The target is the transcriptional regulator AbiEi antitoxin, Type IV TA system, from Deinococcus.

Target sequence: MSRSPLPVSQERTRLLFETADQQSGYFTARQAEHAGYSRRLHTHYVGIGAWRRTASGVYRLRDYPWSEDEQFVQLSLWSRDAHDEPQAVVSHDTALRLHDLSDIDSARIHLTIPSTFRKIAPQGVVLHKGKVSPRDRQLRAGYTVTTPARTLVDAAKSPLSPEHLNSAVREAITRGLVRTRTLLQAVEELPPEAASRLIAALTHMPPAEVA

Starting nanobody: QVQLVESGGGLVQAGGSLRLSCAASGNISNAFEMGWYRQTPGSQRELVATIAFFNGKVAGNTNYVDSVKGRFTISGDNAKNTVYLQMSSLKPEDTAVYYCNLRMVDEDRNGVEAYWGQGTQVTVSS

The two are predicted to dock like this:
């Protein structure tokens, strides 16, 4: 039996869900258009309550399950450029928490953005200017976070206490989130103070002692 | 197998100077730090000074305990795989056994290894 074409409404529903499912239930107006939803359909689905508009050009499926990471998805989409590409990477103290490398409960969310970024930070958000190459970020469901190695490098440059930095390094190495060699390679390009902090953190690790 | 050999300890009057040496033998290409610690009876070993290594070679990153800043200088000689502790303006409080330490990356276990010398006595008389 030959396959019948899916009705337009079934196909666009499937495509939108695939996009939203990758982003914790969120999607942009442009993403909805690519899935086959005209701008008039955006108004319709918000009006009947199937979509919730959370910001200009940003929507959420009403029935998608809640997750505590939704705030990072919203900030990622907020940070998008004219090509609909998110510019922010979750970093610093927030990335330490997301990697389970810190138990500090900060009220502020830390993002790293390119030096050309011009949007004003929402309340409760700290923006750090810097480059984060693709190898230094990990994809989550609708946002990116700095890798464990880059997170520790950023932490070494920050006011984070020596005790918290040492604990984060030890935990990351012990859990296999980062290779010790990788941290040492990063140290070569750091300012002397940050380099010394990472070396000290390695020194505080319990070594296999050899006589 | 890495071994550390210390030299240069001894008895000196307050205000005097000593130079400690620590020569490392074996493959230290994975070393990231060498340094000096000191210990008095009944106490834990105390960090004195460290110097960083990158790719088995001395770098310029140093660290000192506050009580020796301005009086002690750590340095290295890559040709000899040796670090030095130049101690000046010595005080009776500096009297201790001084131990050389080397720390290396352990790639196989994703961790660190530490090596210690046997120690050299420094005694500063009043």
């Amino acid at each position: 039996m030959s396959r019948s074409p899916l009705p337009v409404s079934q196909e666009r529903t499937r495509l939108l869900f695939e996009t939203a499912d990758q982003q914790s239930g969120y999607f942009t107006a442009r993403q909805a258009e690519h899935a086959g939803y005209s701008r008039r359909l955006h108004t319709h689905y918000v009006g009947i309550g199937a979509w919730r508009r959370t910001a200009s050009g940003v929507y959420r499926l009403r029935d998608y399950p809640w997750s505590e990471d939704e705030q990072f998805v919203q900030l990622s989409l907020w940070s998008r450029d004219a090509h609909d590409e998110p510019q922010a990477v979750v970093s610093h103290d927030t990335a330490l928490r997301l990697h389970d490398l810190s138990d500090i409960d900060s009220a502020r969310i830390h993002l790293t953005i390119p030096s050309t970024f011009r949007k004003i930070a929402p309340q409760g958000v700290v923006l750090h200017k810097g480059k984060v190459s693709p190898r230094d970020r990990q994809l989550r469901a609708g946002y990116t976070v700095t890798t464990p190695a880059r997170t520790l490098v950023d932490a070494a440059k920050s006011p984070l206490s020596p005790e918290h930095l040492n604990s984060a390094v030890r935990e990351a190495i012990t859990r296999g989130l980062v290779r010790t060699r990788t941290l040492l390679q990063a140290v070569e390009e750091l300012p002397p103070e940050a380099a010394s902090r990472l070396i000290a953190a390695l020194t505080h690790m319990p070594p296999a002692e050899v006589a | 197998q890495v071994q550390l050999v210390e030299s240069g300890g001894g008895l000196v009057q307050a205000g005097g100077s000593l130079r400690l040496s620590c020569a490392a033998s074996g493959n230290i290409s994975n070393a990231f730090e060498m340094g000096w610690y000191r210990q008095t009876p009944g106490s834990q070993r105390e960090l004195v000074a460290t110097i960083a290594f990158f790719n088995g070679k001395v770098a310029g990153n140093t660290n000192y305990v506050d009580s020796v800043k301005g009086r002690f200088t750590i340095s290295g000689d890559n040709a000899k795989n040796t670090v030095y502790l130049q101690m000046s303006s010595l005080k009776p409080e500096d009297t201790a056994v001084y131990y050389c330490n080397l720390r290396m990356v352990d790639e196989d276990r994703n961790g660190v290894e530490a090596y210690w010398g046997q120690g050299t006595q420094v005694t500063v008389s009043s």

Every complex here is a computed model, and every binding outcome is a prediction drawn from such models, not a measurement.

The first round makes two substitutions in the starting nanobody, whose residues are numbered straight along the chain: F54->H in CDR2 and A114->Y in CDR3. The binder's F54 lies against V187, E188 and I199 of the target. Its A114 sits on the target's P207 and pairs backbone to backbone with A208 and V210. Predicted affinity is much lower, and the starting design remains the running best. The model finds no placement it can trust for either new residue. A likely reason is that tyrosine is far bulkier than alanine where the chain runs close to the target, though the histidine may share the blame.

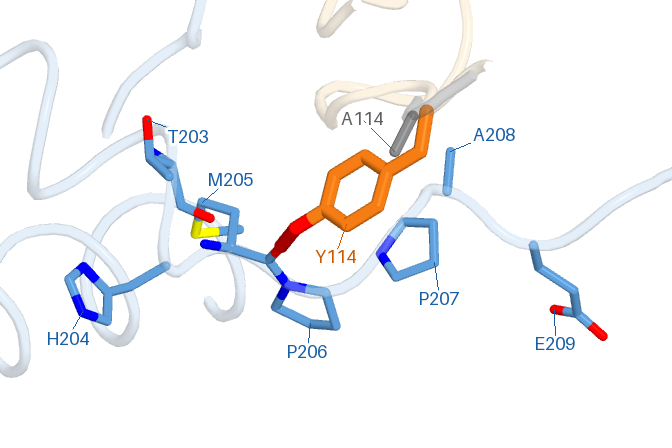
The binder's A114->Y beside target residues M205, P207 and A208, with the old side chain in gray, the new one in orange and the target in blue. Dashes in these pictures mark polar contacts in a single prediction; only those that persist from model to model count as bonds in the text.

The next round pairs E33->G in CDR1 with F54->I. In the running best, the binder's E33 touches the target's I199 and hydrogen-bonds to T203, while F54 covers V187, E188 and I199. Computed binding stays about level, so neither substitution is kept. G33 has no steady contact with the target and I54 keeps only E188. The lost contacts apparently contribute little to the prediction, or something the contacts don't show makes up for them.

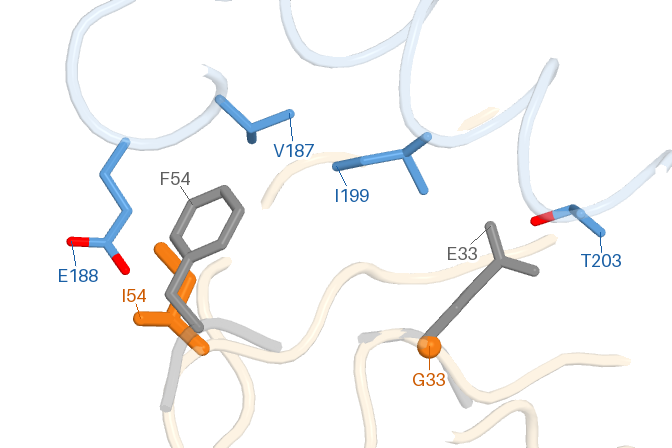
E33->G and F54->I on the binder, near V187, E188, I199 and T203 of the target.

F54->I returns in this round, now with E33->Q and with F53->A, a CDR2 position that makes no steady contact with the target. Predicted affinity barely moves, and the running best stands. Q33 still hydrogen-bonds to the target's T203 but no longer rests on I199; I54 again touches only E188, and A53 touches nothing steadily. Glutamine is close to glutamate in size and also polar, which probably explains why the bond to T203 survives the loss of charge.

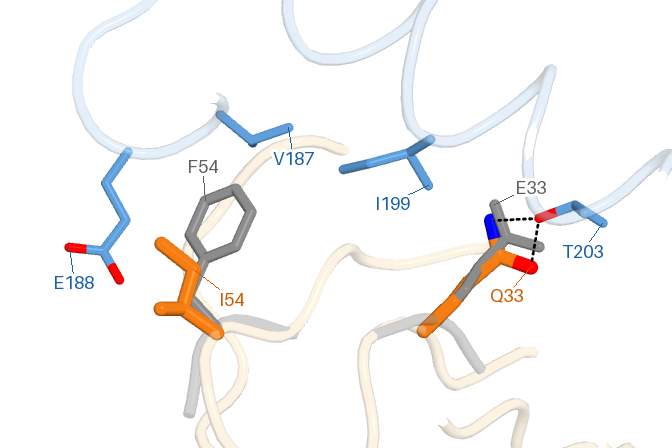
The binder's E33->Q and F54->I, shown with target residues V187, E188, I199 and T203.

Three substitutions come together next: E33->R, N55->D in CDR2 and E113->P in CDR3. The binder's N55 hydrogen-bonds to the target's E188, and E113 only grazes P207 and A208. Computed binding goes down sharply, and all three are dropped. No reliable pose emerges, so there are no new contacts to read. One plausible contributor is D55, which would set a negative charge beside the negative E188, but the round can't separate it from the other two.

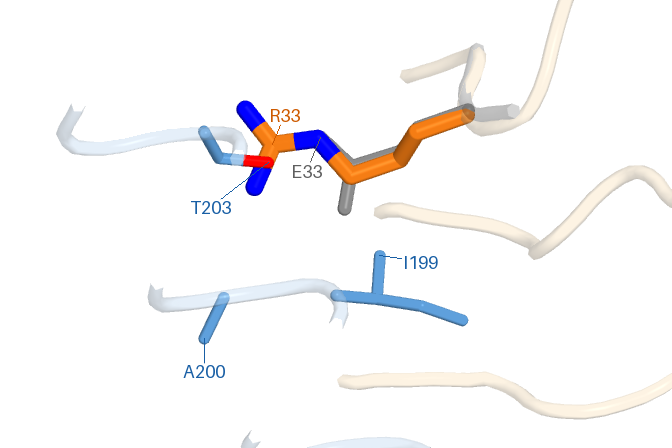
E33->R laid onto the earlier design's pose, near I199, A200 and T203 of the target.

All three substitutions in this round fall in CDR3: R103->I, G111->S and V112->W. The binder's R103 rests on the target's T203 and hydrogen-bonds to its backbone. G111 has only slight contact with I173 and T180. V112 packs against M205 and P207 and pairs through its backbone with A208. The predicted affinity is far lower, leaving the running best unchanged. The model again offers no dependable pose. Isoleucine's side chain cannot hydrogen-bond as arginine's does, which may be part of the trouble; tryptophan's bulk may be another.

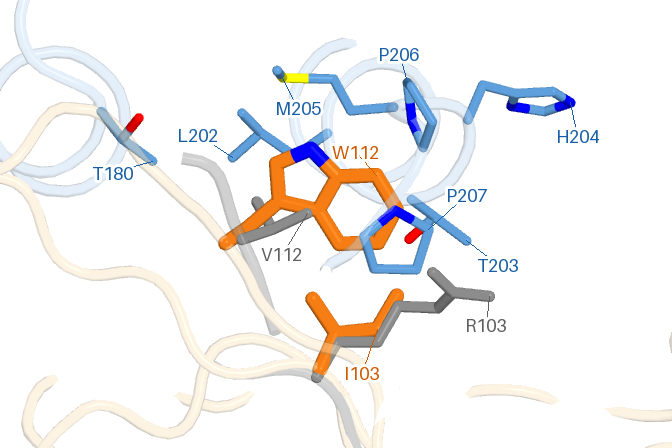
The binder's R103->I and V112->W laid onto the earlier design's pose, beside T203, M205 and P207 of the target.

Here two CDR3 side chains are cut back to alanine: V112->A and Y115->A. V112 has the contacts just described, and the binder's Y115 lies against the target's V210. A steep fall in predicted affinity follows, and the substitutions are set aside. Neither alanine is placed with confidence. Both trims remove nonpolar surface facing nonpolar target residues, a probable cause, although the round doesn't show which loss matters more.

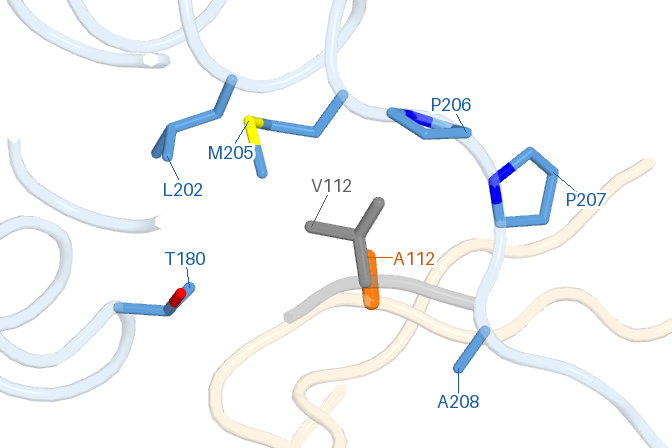
V112->A on the binder, close to M205, P207 and A208 of the target.

This round combines V105->K with E113->Q, both in CDR3. The binder's V105 nestles against T180 and L184 of the target, while E113 has its slight contact with P207 and A208. Computed binding is much lower, and the running best is retained. The pose can't be trusted at either position. Lysine probably suits the spot poorly, since it brings a positive charge to a place where valine met the greasy L184, with the target's positive R181 close by in sequence.

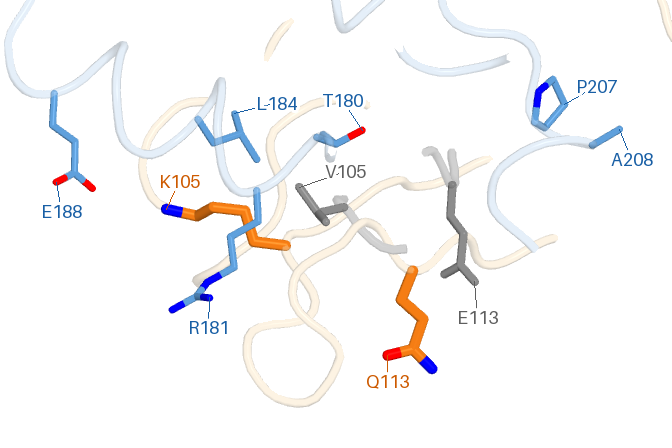
The binder's V105->K and E113->Q, with T180, R181, L184 and P207 of the target.

Now E33->S is joined by N55->R. At the outset the binder's E33 touches I199 and hydrogen-bonds to T203, and N55 hydrogen-bonds to E188. Predicted affinity is higher, and this pair becomes the running best. S33 keeps the hydrogen bond to the target's T203, and R55 forms a salt bridge with E188. R103 also gains a hydrogen bond to the backbone of M205, while V105 loses its contact with L184. The opposite charges of R55 and E188 are a reasonable explanation, but the two substitutions are not tested apart.

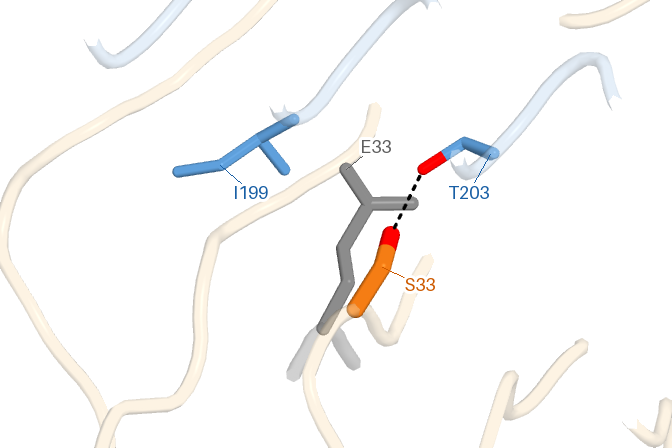
E33->S on the binder, facing I199 and T203 of the target.

From this new running best, the round tries F32->P and S33->G in CDR1 together with F54->L. The binder's F32 packs on the target's L184 and L202, S33 bonds to T203, and F54 covers V187, E188 and I199. The prediction drops a long way, and none of the three is carried forward. No credible pose is found. Proline is a likely suspect, being rigid and much smaller than phenylalanine, yet its companions can't be cleared.

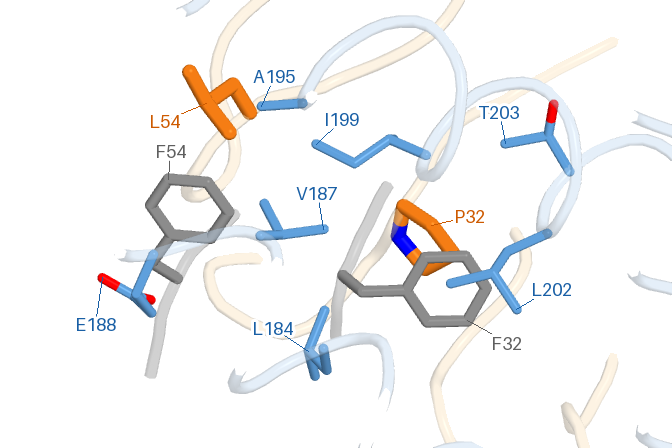
The binder's F32->P and F54->L, near L184, V187, I199 and L202 of the target.

The following substitutions are F32->I, A52->Q in CDR2 and D106->S in CDR3. F32 still rests on L184 and L202, A52 touches the target's I199, and D106 just reaches A208. Computed binding goes up, and all three substitutions enter the running best. I32 packs on I199, L202 and T203; Q52 hydrogen-bonds to both the side chain and the backbone of S196 while lying against S196 and I199; S106 has only a faint contact with R181. Elsewhere, N30 and V105 gain packing on L184, while N61 loses its bond to the backbone of P192. The polar match between Q52 and S196 may help, but the gain belongs to the trio.

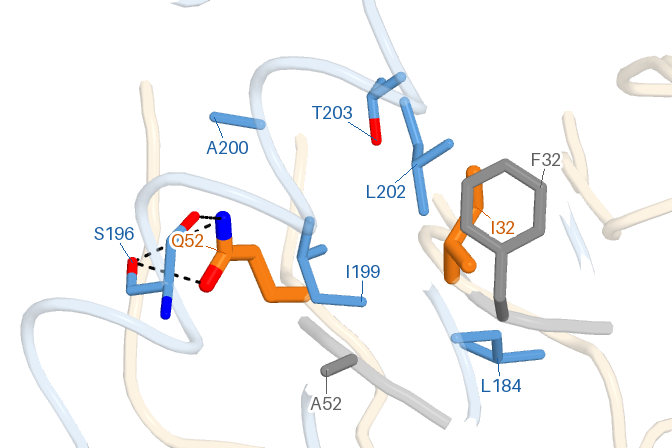
F32->I and A52->Q on the binder, around L184, S196, I199 and L202 of the target.

Next come I28->T in CDR1, F54->I and E113->L. The binder's I28 has no steady contact. F54 now lies on V187, A195, S196 and I199 of the target, and E113 rests on V210. Predicted affinity is about the same, so the running best is unaltered. T28 also touches nothing steadily, I54 has only weak contact with V187, A195 and I199, and L113 stays on V210. Leucine is nonpolar like V210, which may be why it is tolerated there.

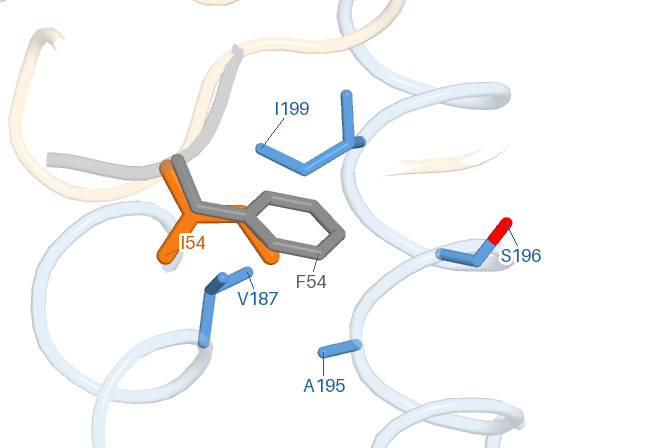
The binder's F54->I, shown against V187, A195, S196 and I199 of the target.

This round puts I32->T and S33->I side by side in CDR1 and adds R109->T in CDR3. I32 packs on the target's I199, L202 and T203; S33 now has only light contact with T203; R109 rests on A208. Computed binding falls heavily, and the running best survives. The binder shifts on the target: T32 loses L202, I33 presses on I199, T203 and M205, and T109 touches nothing steadily. Q52 also loses its bond to the backbone of S196. Isoleucine's extra bulk at position 33 could be what displaces the binder, though that remains a guess.

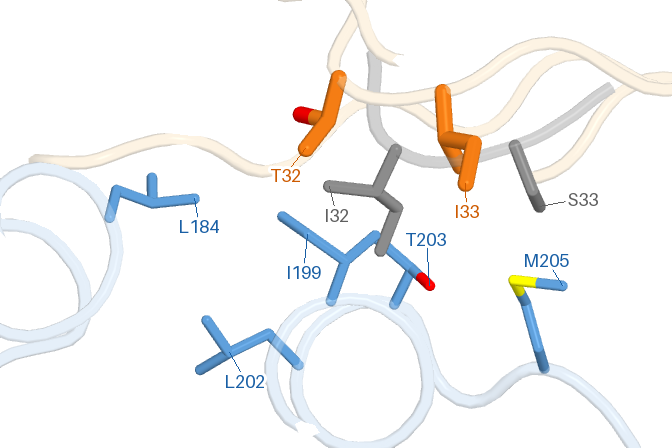
I32->T and S33->I on the binder, beside I199, L202, T203 and M205 of the target.

The substitutions here are S33->A, F54->I and K57->R, the last in CDR2 and without steady contact. S33 still only brushes T203, and F54 covers V187, A195, S196 and I199. The predicted affinity hardly changes, and the running best is kept. A33 brushes T203 as before, I54 holds on to V187 alone, and R57 remains clear of the target. R103 loses its bond to the backbone of M205. Alanine is nearly the size of serine, which fits its mild effect.

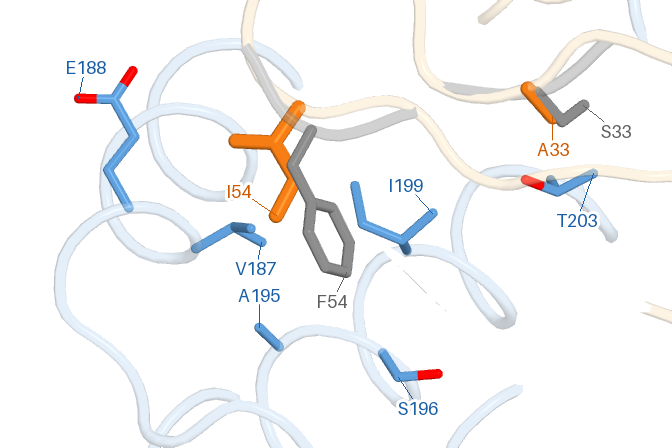
The binder's S33->A and F54->I, near V187, S196, I199 and T203 of the target.

I32->W, F54->M and V105->H make up this round. In the running best, I32 sits on I199, L202 and T203, F54 on V187, A195, S196 and I199, and V105 on T180 and L184, all residues of the target. Predicted affinity is far lower, and all three are discarded. The model gives no pose worth reading. Tryptophan is probably too large for the space isoleucine fills, though histidine's polarity beside L184 could also count against the trio.

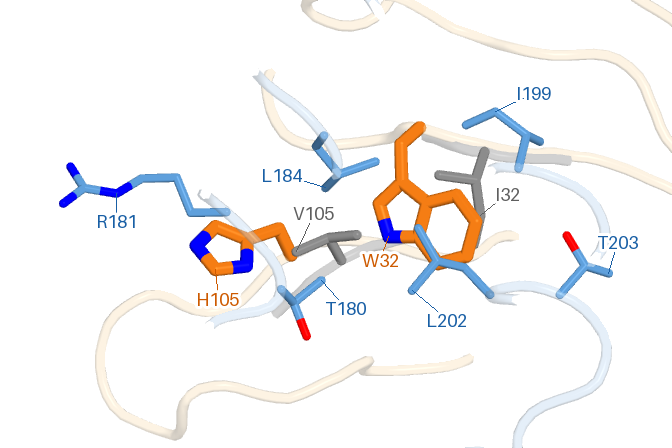
I32->W and V105->H on the binder, with T180, L184, I199 and L202 of the target.

Two CDR3 substitutions follow, M104->A and E113->L. The binder's M104 has no steady contact, while E113 lies on the target's V210. Computed binding is essentially unchanged, so the running best stays. A104 makes no steady contact either, and L113 again rests on V210. Small exchanges occur elsewhere: F54 gains L184, N30 loses it, and N61 and R103 each lose a hydrogen bond. Position 104 appears to have little direct part in binding, as its lack of contact would suggest.

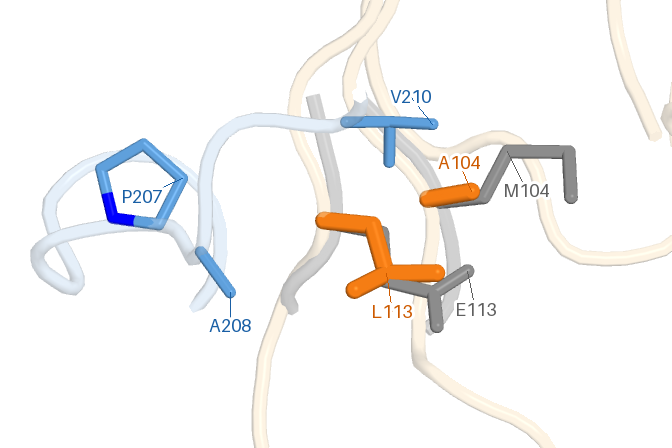
The binder's M104->A and E113->L, close to P207, A208 and V210 of the target.

The round that follows changes E107->Y, N110->L and Y115->E in CDR3. The binder's E107 hydrogen-bonds through its backbone to the target's R181. The side chain of N110 bonds to the backbone of I173, V178 and T180 and lies on R179, while Y115 packs on V210. The prediction is much worse, and nothing is carried forward. No trustworthy pose comes back. Leucine's side chain can't replace the hydrogen bonds of N110, a likely contributor, but the other two changes may matter as well.

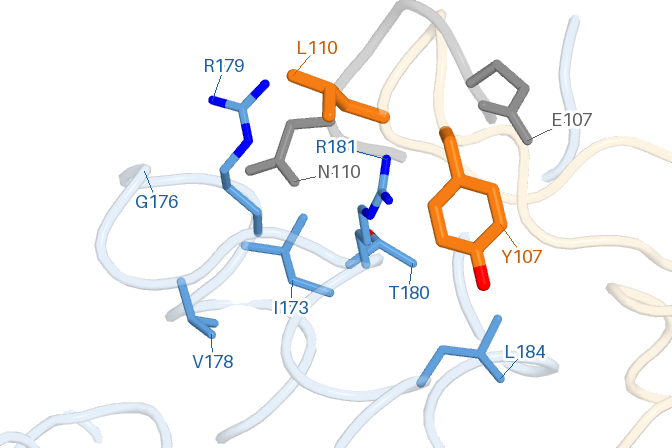
E107->Y and N110->L on the binder, among I173, V178, R179 and R181 of the target.

That was the last round, so the running best is the best design overall. It carries F32->I, E33->S, A52->Q, N55->R and D106->S, and its predicted affinity is far higher than that of the starting nanobody.

Best design: QVQLVESGGGLVQAGGSLRLSCAASGNISNAISMGWYRQTPGSQRELVATIQFFRGKVAGNTNYVDSVKGRFTISGDNAKNTVYLQMSSLKPEDTAVYYCNLRMVSEDRNGVEAYWGQGTQVTVSS

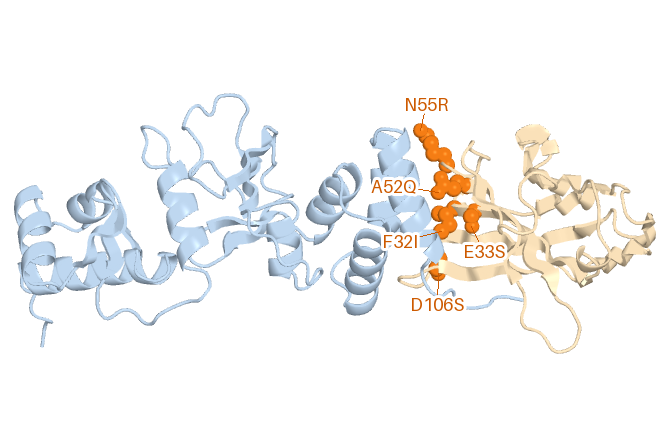
The whole complex, with the target in pale blue, the binder in pale orange, and the side chains that differ from the start as orange spheres.

The predictions favor a binder that meets this target with a mostly nonpolar CDR1 and CDR2 face and a closely fitted CDR3. At position 32, a mid-sized greasy side chain such as isoleucine suits L202 and I199; proline, threonine and tryptophan all appear in failed combinations. Position 33 does best small, as serine or alanine, and arginine or isoleucine there is a risk. Position 54 accepts isoleucine in place of phenylalanine at no clear cost, while histidine, leucine and methionine occur only in rounds that fall sharply. Glutamine at 52 can bond to S196, and arginine at 55 can answer the negative E188, where aspartate is best avoided.

In CDR3, keep valine at 105 against T180 and L184, valine at 112 against M205, and alanine at 114 beside P207. Keep asparagine at 110 for its hydrogen bonds, arginine at 103 for the backbone of T203 and M205, and tyrosine at 115 for V210. Every substitution tried at these six positions belongs to a round with a large predicted loss, though always in company, so no single one is proven to be the cause. Position 113 is more forgiving: leucine is tolerated twice, whereas proline and glutamine appear only in losing sets. Positions 28, 57 and 104, which have no steady contact, seem free to vary modestly.